Shaping a minibinder against a Knr4/Smi1-like protein

The surface this binder covers is built around a helix of the target, with loops on either side and a few strand residues nearby. The target is a Knr4/Smi1-like domain-containing protein from Wenjunlia tyrosinilytica, and the binder is a helical miniprotein of 64 residues. Every structure and binding outcome here is a prediction from a modeled interface, and none is a measurement.

Target sequence: MFRSLASARGQLRGMSVWTVGSANTLKVLRLVAPPERREWAAVDWAAVERQVGLRLPADYKELVGVYGAGCFGEYLHLYQPCAAWRELDLVHQVEQGLSSLRFLRDAGALVPYRVEDPADLVPFGRAENGDECYWRRTGVEPDEWTVVVGDARGDRWTEFDGGLAEFVLGVLAASSSIAFNPY

Starting binder: MTIEEFLKRARKLVKLIRKAKTEEEKEKIFKEFEKLWEEFKKENPFFSKMFKKIYYFVQRLAEE

The binder meets the target through its first helix, its third helix and the loop leading into the third. All residues named with numbers above 64 belong to the target. Each trial makes one substitution in the best design so far, called the parent, and is compared with it.

Trial 1. What does R to G at position 60 do to binding? Prediction: it greatly impairs binding. In the parent, R60 reaches from the third helix to a target loop, forming a salt bridge with D155, hydrogen bonding to the R153 backbone and resting against G154. Glycine keeps no steady contact, and binder Y56 also loses its hydrogen bond to R153. The arginine seems to secure this end of the helix.

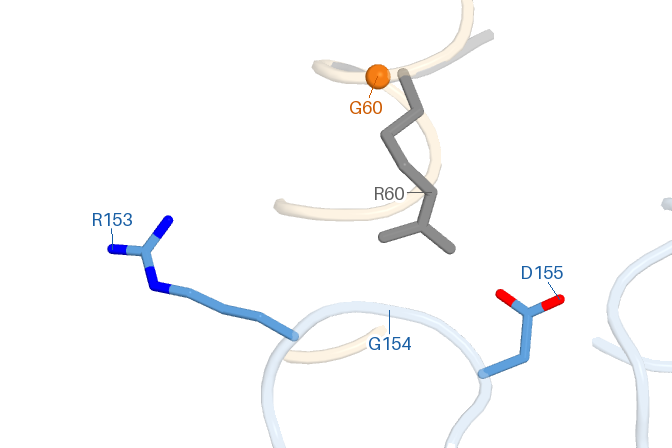
R to G at position 60 near target R153, G154 and D155, with the old side chain in gray, the new one in orange and target residues in blue. Each close-up shows one of several predicted models, with close polar atoms joined by dashes; the text goes by what most predictions agree on, which may be fewer bonds.

Trial 2. What follows from F to Y at position 57? Prediction: decline. F57, in the third helix, lies against target L104, A107, G108 and A109. Tyrosine keeps these contacts and adds hydrogen bonds to the backbone of A107 and A109, so the contacts alone do not explain the result. Perhaps the new bonds fail to repay the cost of taking a hydroxyl out of water.

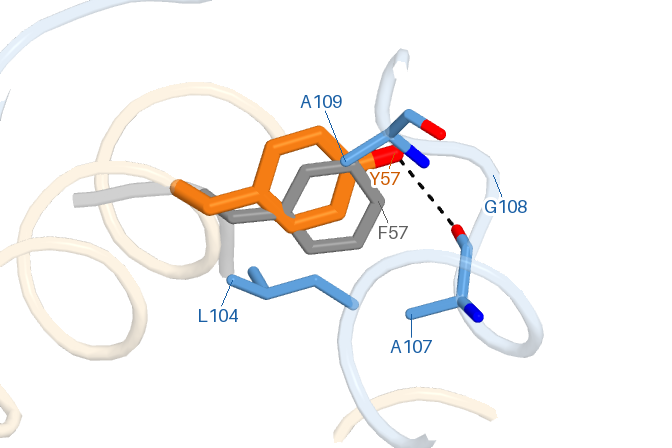
F to Y at position 57, with target L104, A107, G108 and A109.

Trial 3. Which binds more strongly, the parent or the variant with F to M at position 47? Prediction: the parent does. F47 sits in the binder's loop and rests on target E87 and Q93. Methionine touches both and reaches Q96 too, but a flexible chain may be a poor replacement for a flat, rigid ring.

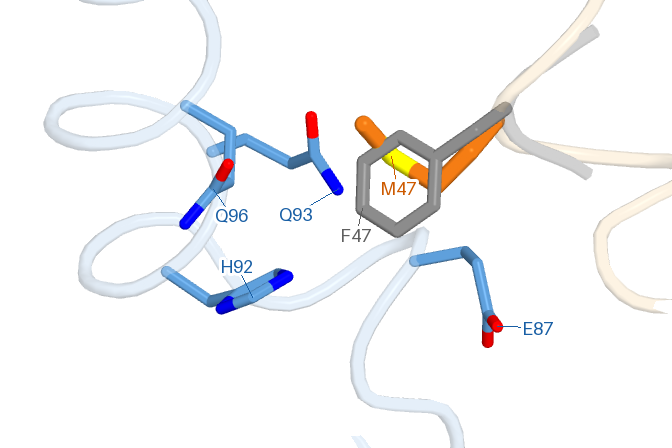
F to M at position 47, with target E87, H92, Q93 and Q96.

Trial 4. Does L to G at position 7 make a weaker or stronger partner? Prediction: much weaker, it appears. L7 extends from the first helix onto target S99 and F103, and with glycine the binder has no reliable modeled placement. Glycine removes a hydrophobic side chain and tends to destabilize helices, and either effect could be responsible.

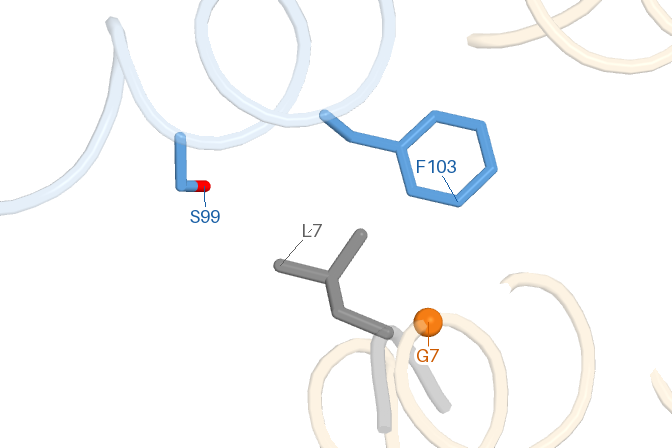
L to G at position 7, with target S99 and F103.

Trial 5. Would V to L at position 14 disrupt binding? Prediction: yes, severely. V14, also in the first helix, only grazes target F103 and A107, yet the leucine variant cannot be placed with confidence. Such light contact does not account for the loss, though a larger side chain might crowd the binder's own core.

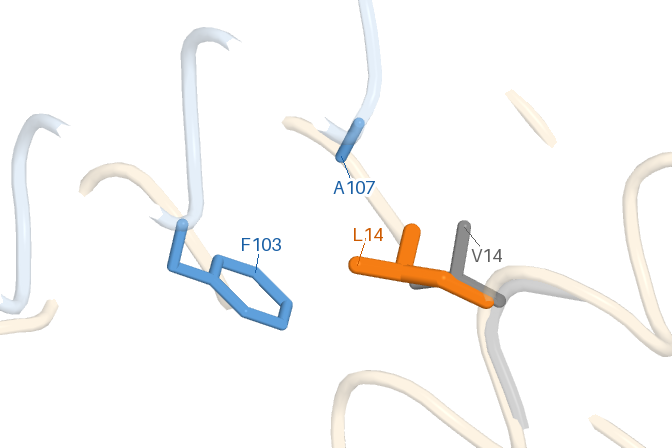
V to L at position 14, with the variant laid onto the parent's pose beside target F103 and A107.

Trial 6. Which way does binding move with L to V at position 7? Prediction: sharply downward. The shorter valine gives up target S99 and only brushes F103. Elsewhere, binder R11 and K53 gain salt bridges to D106 and E132, while K53 and Y56 lose their hydrogen bonds to the target loop spanning D151 to G154. Taken with the glycine result, this suggests that position 7 needs leucine's reach.

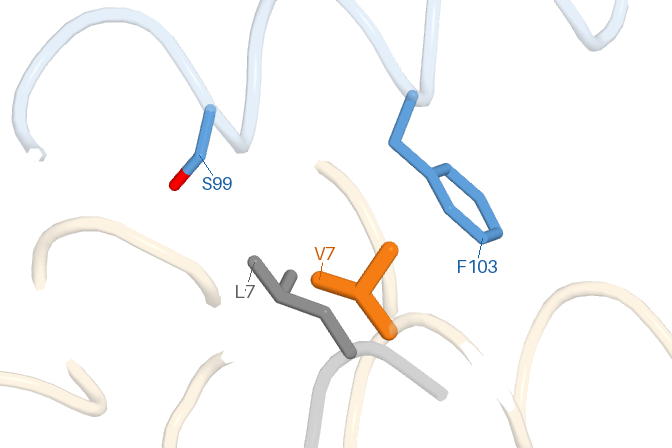
L to V at position 7, with target S99 and F103.

Trial 7. How does F to W at position 47 affect binding? Prediction: it impairs binding considerably. The larger ring keeps target Q93 but trades E87 for H92, and binder M50 loses its own contact with Q93. Being aromatic is apparently not enough in this loop, where extra bulk may displace a neighbor.

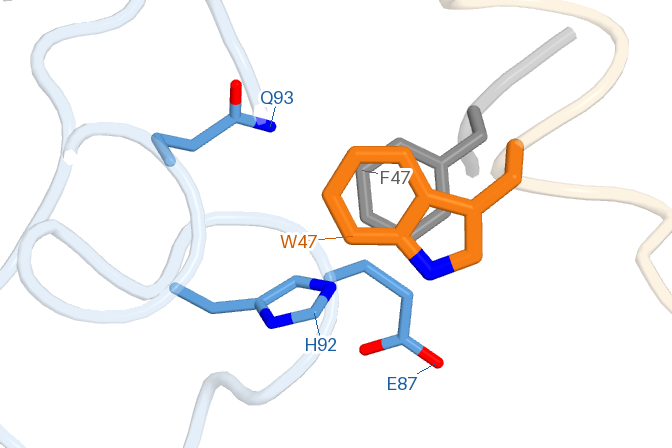
F to W at position 47, with target E87, H92 and Q93.

Trial 8. What verdict describes the effect of M to I at position 50? Prediction: decline. M50, in the third helix, leans on target Q93. Isoleucine keeps that contact and adds Q96, so no lost contact explains the drop. Its branched shape may fit less comfortably than methionine's slender chain.

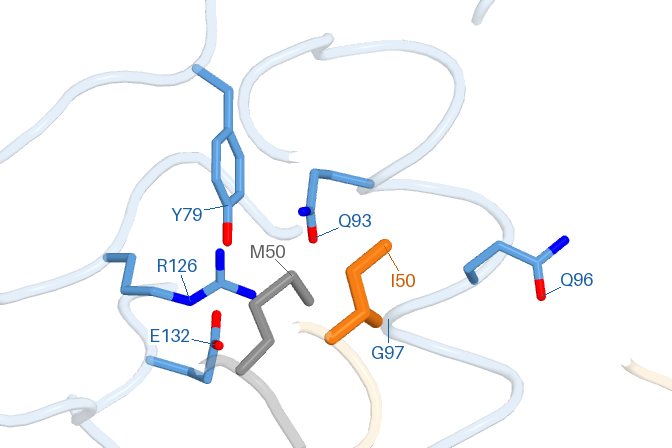
M to I at position 50, with target Y79, Q93, Q96, G97, R126 and E132.

Trial 9. How does K to P at position 53 rank against the parent? Prediction: the variant appears stronger. K53 lies against target L104 and A152 and hydrogen bonds to the backbone of D151 and G154. Proline touches only G154, and binder Y56 loses its hydrogen bond to R153. However, binder F46 now reaches R86, while M50 gains contact with G97 and a hydrogen bond from its own backbone to S100. Proline often disturbs a helix, but here its compact ring may let the third helix settle better on the target. This variant becomes the parent.

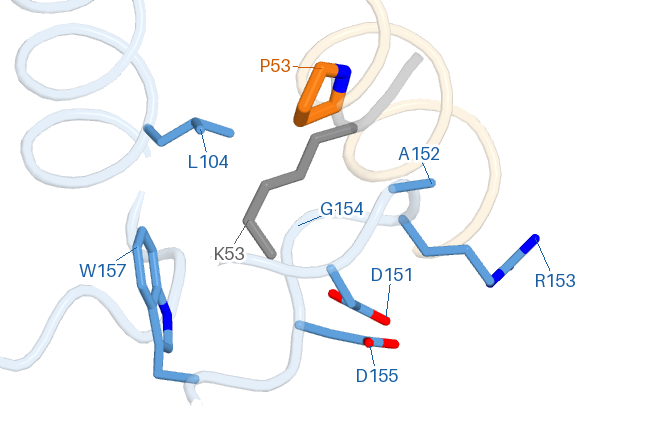
K to P at position 53, with target L104, D151, A152, R153, G154, D155 and W157.

Trial 10. With P53 in place, is the variant with F to M at position 47 a weaker or stronger partner? Prediction: far weaker, it appears. F47 now rests on target H92, Q93 and Q96, and methionine lets go of Q93. Binder F46 loses R86, K49 loses its packing on R126, and the bond between the M50 backbone and S100 disappears. The phenylalanine ring seems to support this whole stretch.

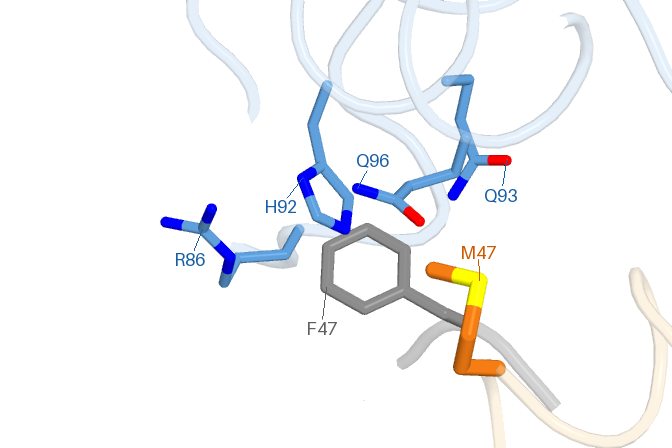
F to M at position 47, with target R86, H92, Q93 and Q96.

Trial 11. Would I to V at position 54 disrupt binding? Prediction: yes, badly. I54 sits in the third helix against the hydrophobic target pair F103 and L104. Valine, one carbon smaller, keeps F103 but exchanges L104 for S100. Binder L7 picks up S99, while F47 and F51 lose Q96 and M50 loses Q93. Underfilling this patch probably loosens the packing farther along.

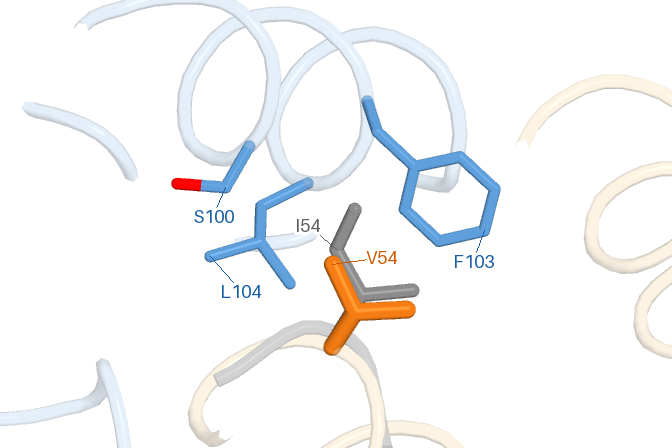
I to V at position 54, with target S100, F103 and L104.

Trial 12. In which direction does F to Y at position 51 shift binding? Prediction: steeply downward. F51, in the third helix, contacts target Q96 and S100. Tyrosine keeps S100 and hydrogen bonds to S99, but leaves Q96. Binder F47 gains E87 while losing Q93 and Q96, and F46 loses R86. Making room for the hydroxyl seems to cost more than its bond returns.

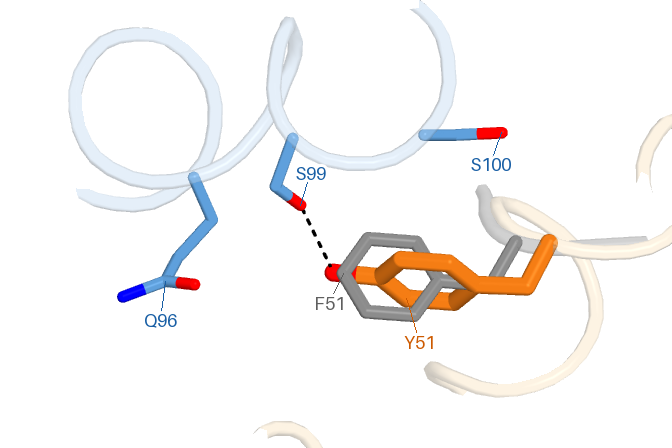
F to Y at position 51, with target Q96, S99 and S100.

Trial 13. What does R to D at position 60 do to binding? Prediction: it impairs binding. R60 pairs with target D155 and bonds to the R153 backbone, though it also sits near R153's positive charge. Aspartate replaces these interactions with a salt bridge to R153. Binder P53 and I54 gain contacts, while F47, M50 and F51 lose some with Q93 or Q96. Arginine's long reach to both D155 and the backbone may be worth more than the reversed charge pair.

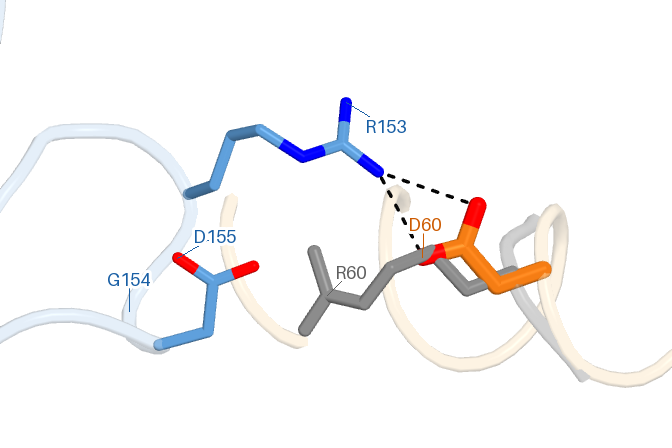
R to D at position 60, with target R153, G154 and D155.

Trial 14. How would you sum up the effect of K to Y at position 49? Prediction: a large decline. K49, early in the third helix, forms a salt bridge with target E87 and lies along R126, despite their like charges. Tyrosine keeps only the R126 contact, while binder M50 loses Q96 and E132, and F51 loses Q96. The attraction to E87 likely outweighs any repulsion from R126.

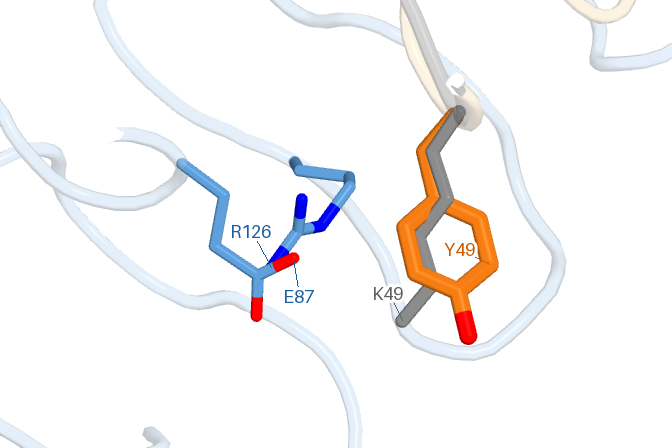
K to Y at position 49, with target E87 and R126.

Trial 15. Which binds more strongly, the parent or the variant with M to Y at position 50? Prediction: the parent, by a wide margin. In this parent M50 nestles among target Y79, Q93, Q96, G97, P123 and E132, with its backbone bonded to S100. Tyrosine instead lies against E87, R126 and E132, hydrogen bonding to R126. Binder I3, F46 and F47 also lose contacts, though F47 gains E87. Like isoleucine, the ring probably cannot adapt to this space as methionine does.

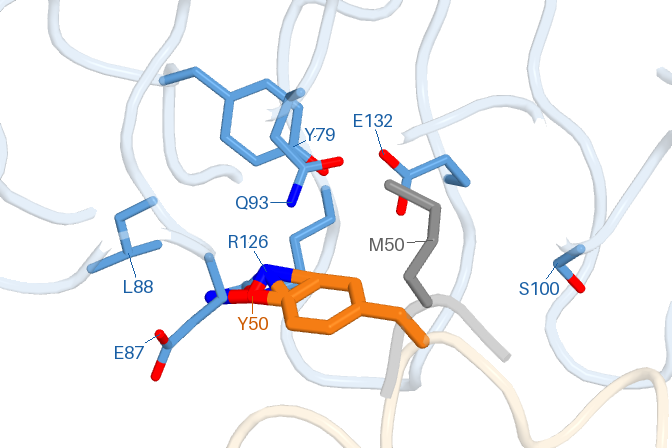
M to Y at position 50, with target Y79, E87, L88, Q93, S100, R126 and E132.

Trial 16. Does P to R at position 53 give a weaker or stronger partner? Prediction: much weaker, it appears. Where proline touches only target G154, arginine spreads across L104, E132, G150, D151, A152 and W157, with a salt bridge to E132 and a hydrogen bond to the D151 backbone. But the binder shifts. Y56 regains its bond to R153, F46 trades R86 for W85, and F47 trades H92 and Q93 for E87. As with lysine, a long basic side chain seems to make good local contacts at the expense of the overall fit.

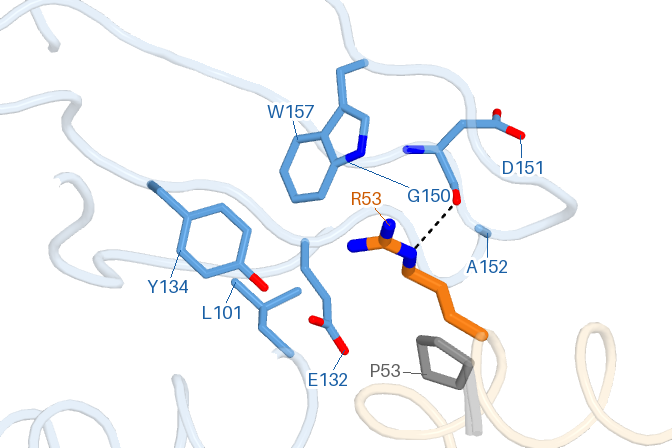
P to R at position 53, with target L101, E132, Y134, G150, D151, A152 and W157.

Trial 17. Would V to S at position 14 disrupt binding? Prediction: yes, heavily. Valine makes only glancing contact with target F103 and A107, but the serine variant has no dependable modeled position on the target. Since both a larger residue and a smaller, polar one fare poorly, valine may matter mainly for how the binder's helices fit together.

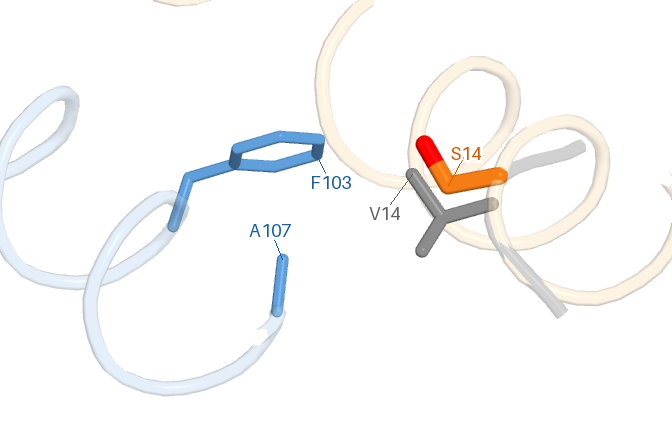
V to S at position 14, with target F103 and A107.

Trial 18. Which way does binding go with F to D at position 46? Prediction: upward, binding improves. F46, in the binder's loop, rests against target R86 and E87, with its backbone hydrogen bonded to Q93. Aspartate keeps that bond, moves off E87, and forms a salt bridge with R86 and a hydrogen bond with H92. Binder I54 gains S100, while M50 and F51 lose Q96. A small acid plausibly suits this polar edge better than a hydrophobic ring, and the substitution is kept.

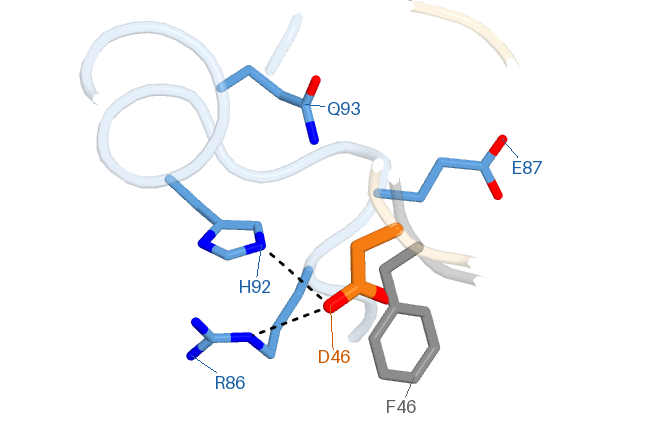
F to D at position 46, with target R86, E87, H92 and Q93.

The best design overall carries K to P at position 53 and F to D at position 46. It is predicted to bind far better than the starting binder, with a confidently modeled interface.

Final binder: MTIEEFLKRARKLVKLIRKAKTEEEKEKIFKEFEKLWEEFKKENPDFSKMFKPIYYFVQRLAEE

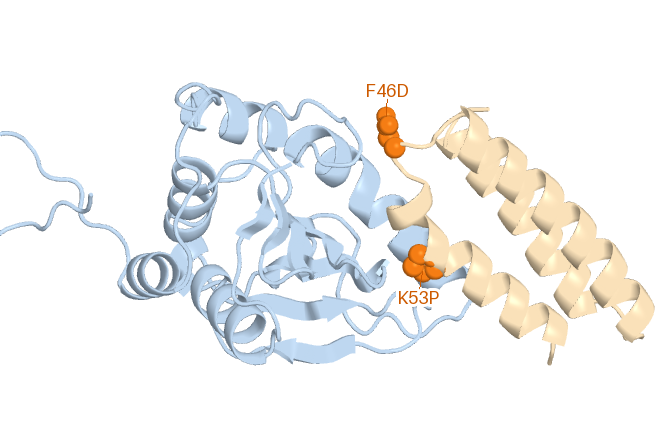
The whole final complex, with the target in pale blue, the binder in pale orange and the side chains that differ from the start as orange spheres.

So what does this target want? The predictions favor closely fitted hydrophobic side chains around target F103 and L104: leucine at binder position 7, valine at 14, isoleucine at 54 and phenylalanine at 57. Along the target helix from H92 to S100, they favor phenylalanine at 47 and 51 and flexible methionine at 50, with compact proline nearby at 53. At the edges they favor matched charges: aspartate at 46 for target R86, lysine at 49 for E87, and arginine at 60 for D155 and the R153 backbone.

The predictions argue against trimming positions 7 and 54, resizing 14 or 47, putting a branched or aromatic residue at 50, placing a long basic residue at 53, or removing the positive charge at 49 or 60. They also disfavor tyrosine at 51 and 57, even though it adds hydrogen bonds. On this surface, a new contact appears to be worth having only when the rest of the binder still sits well.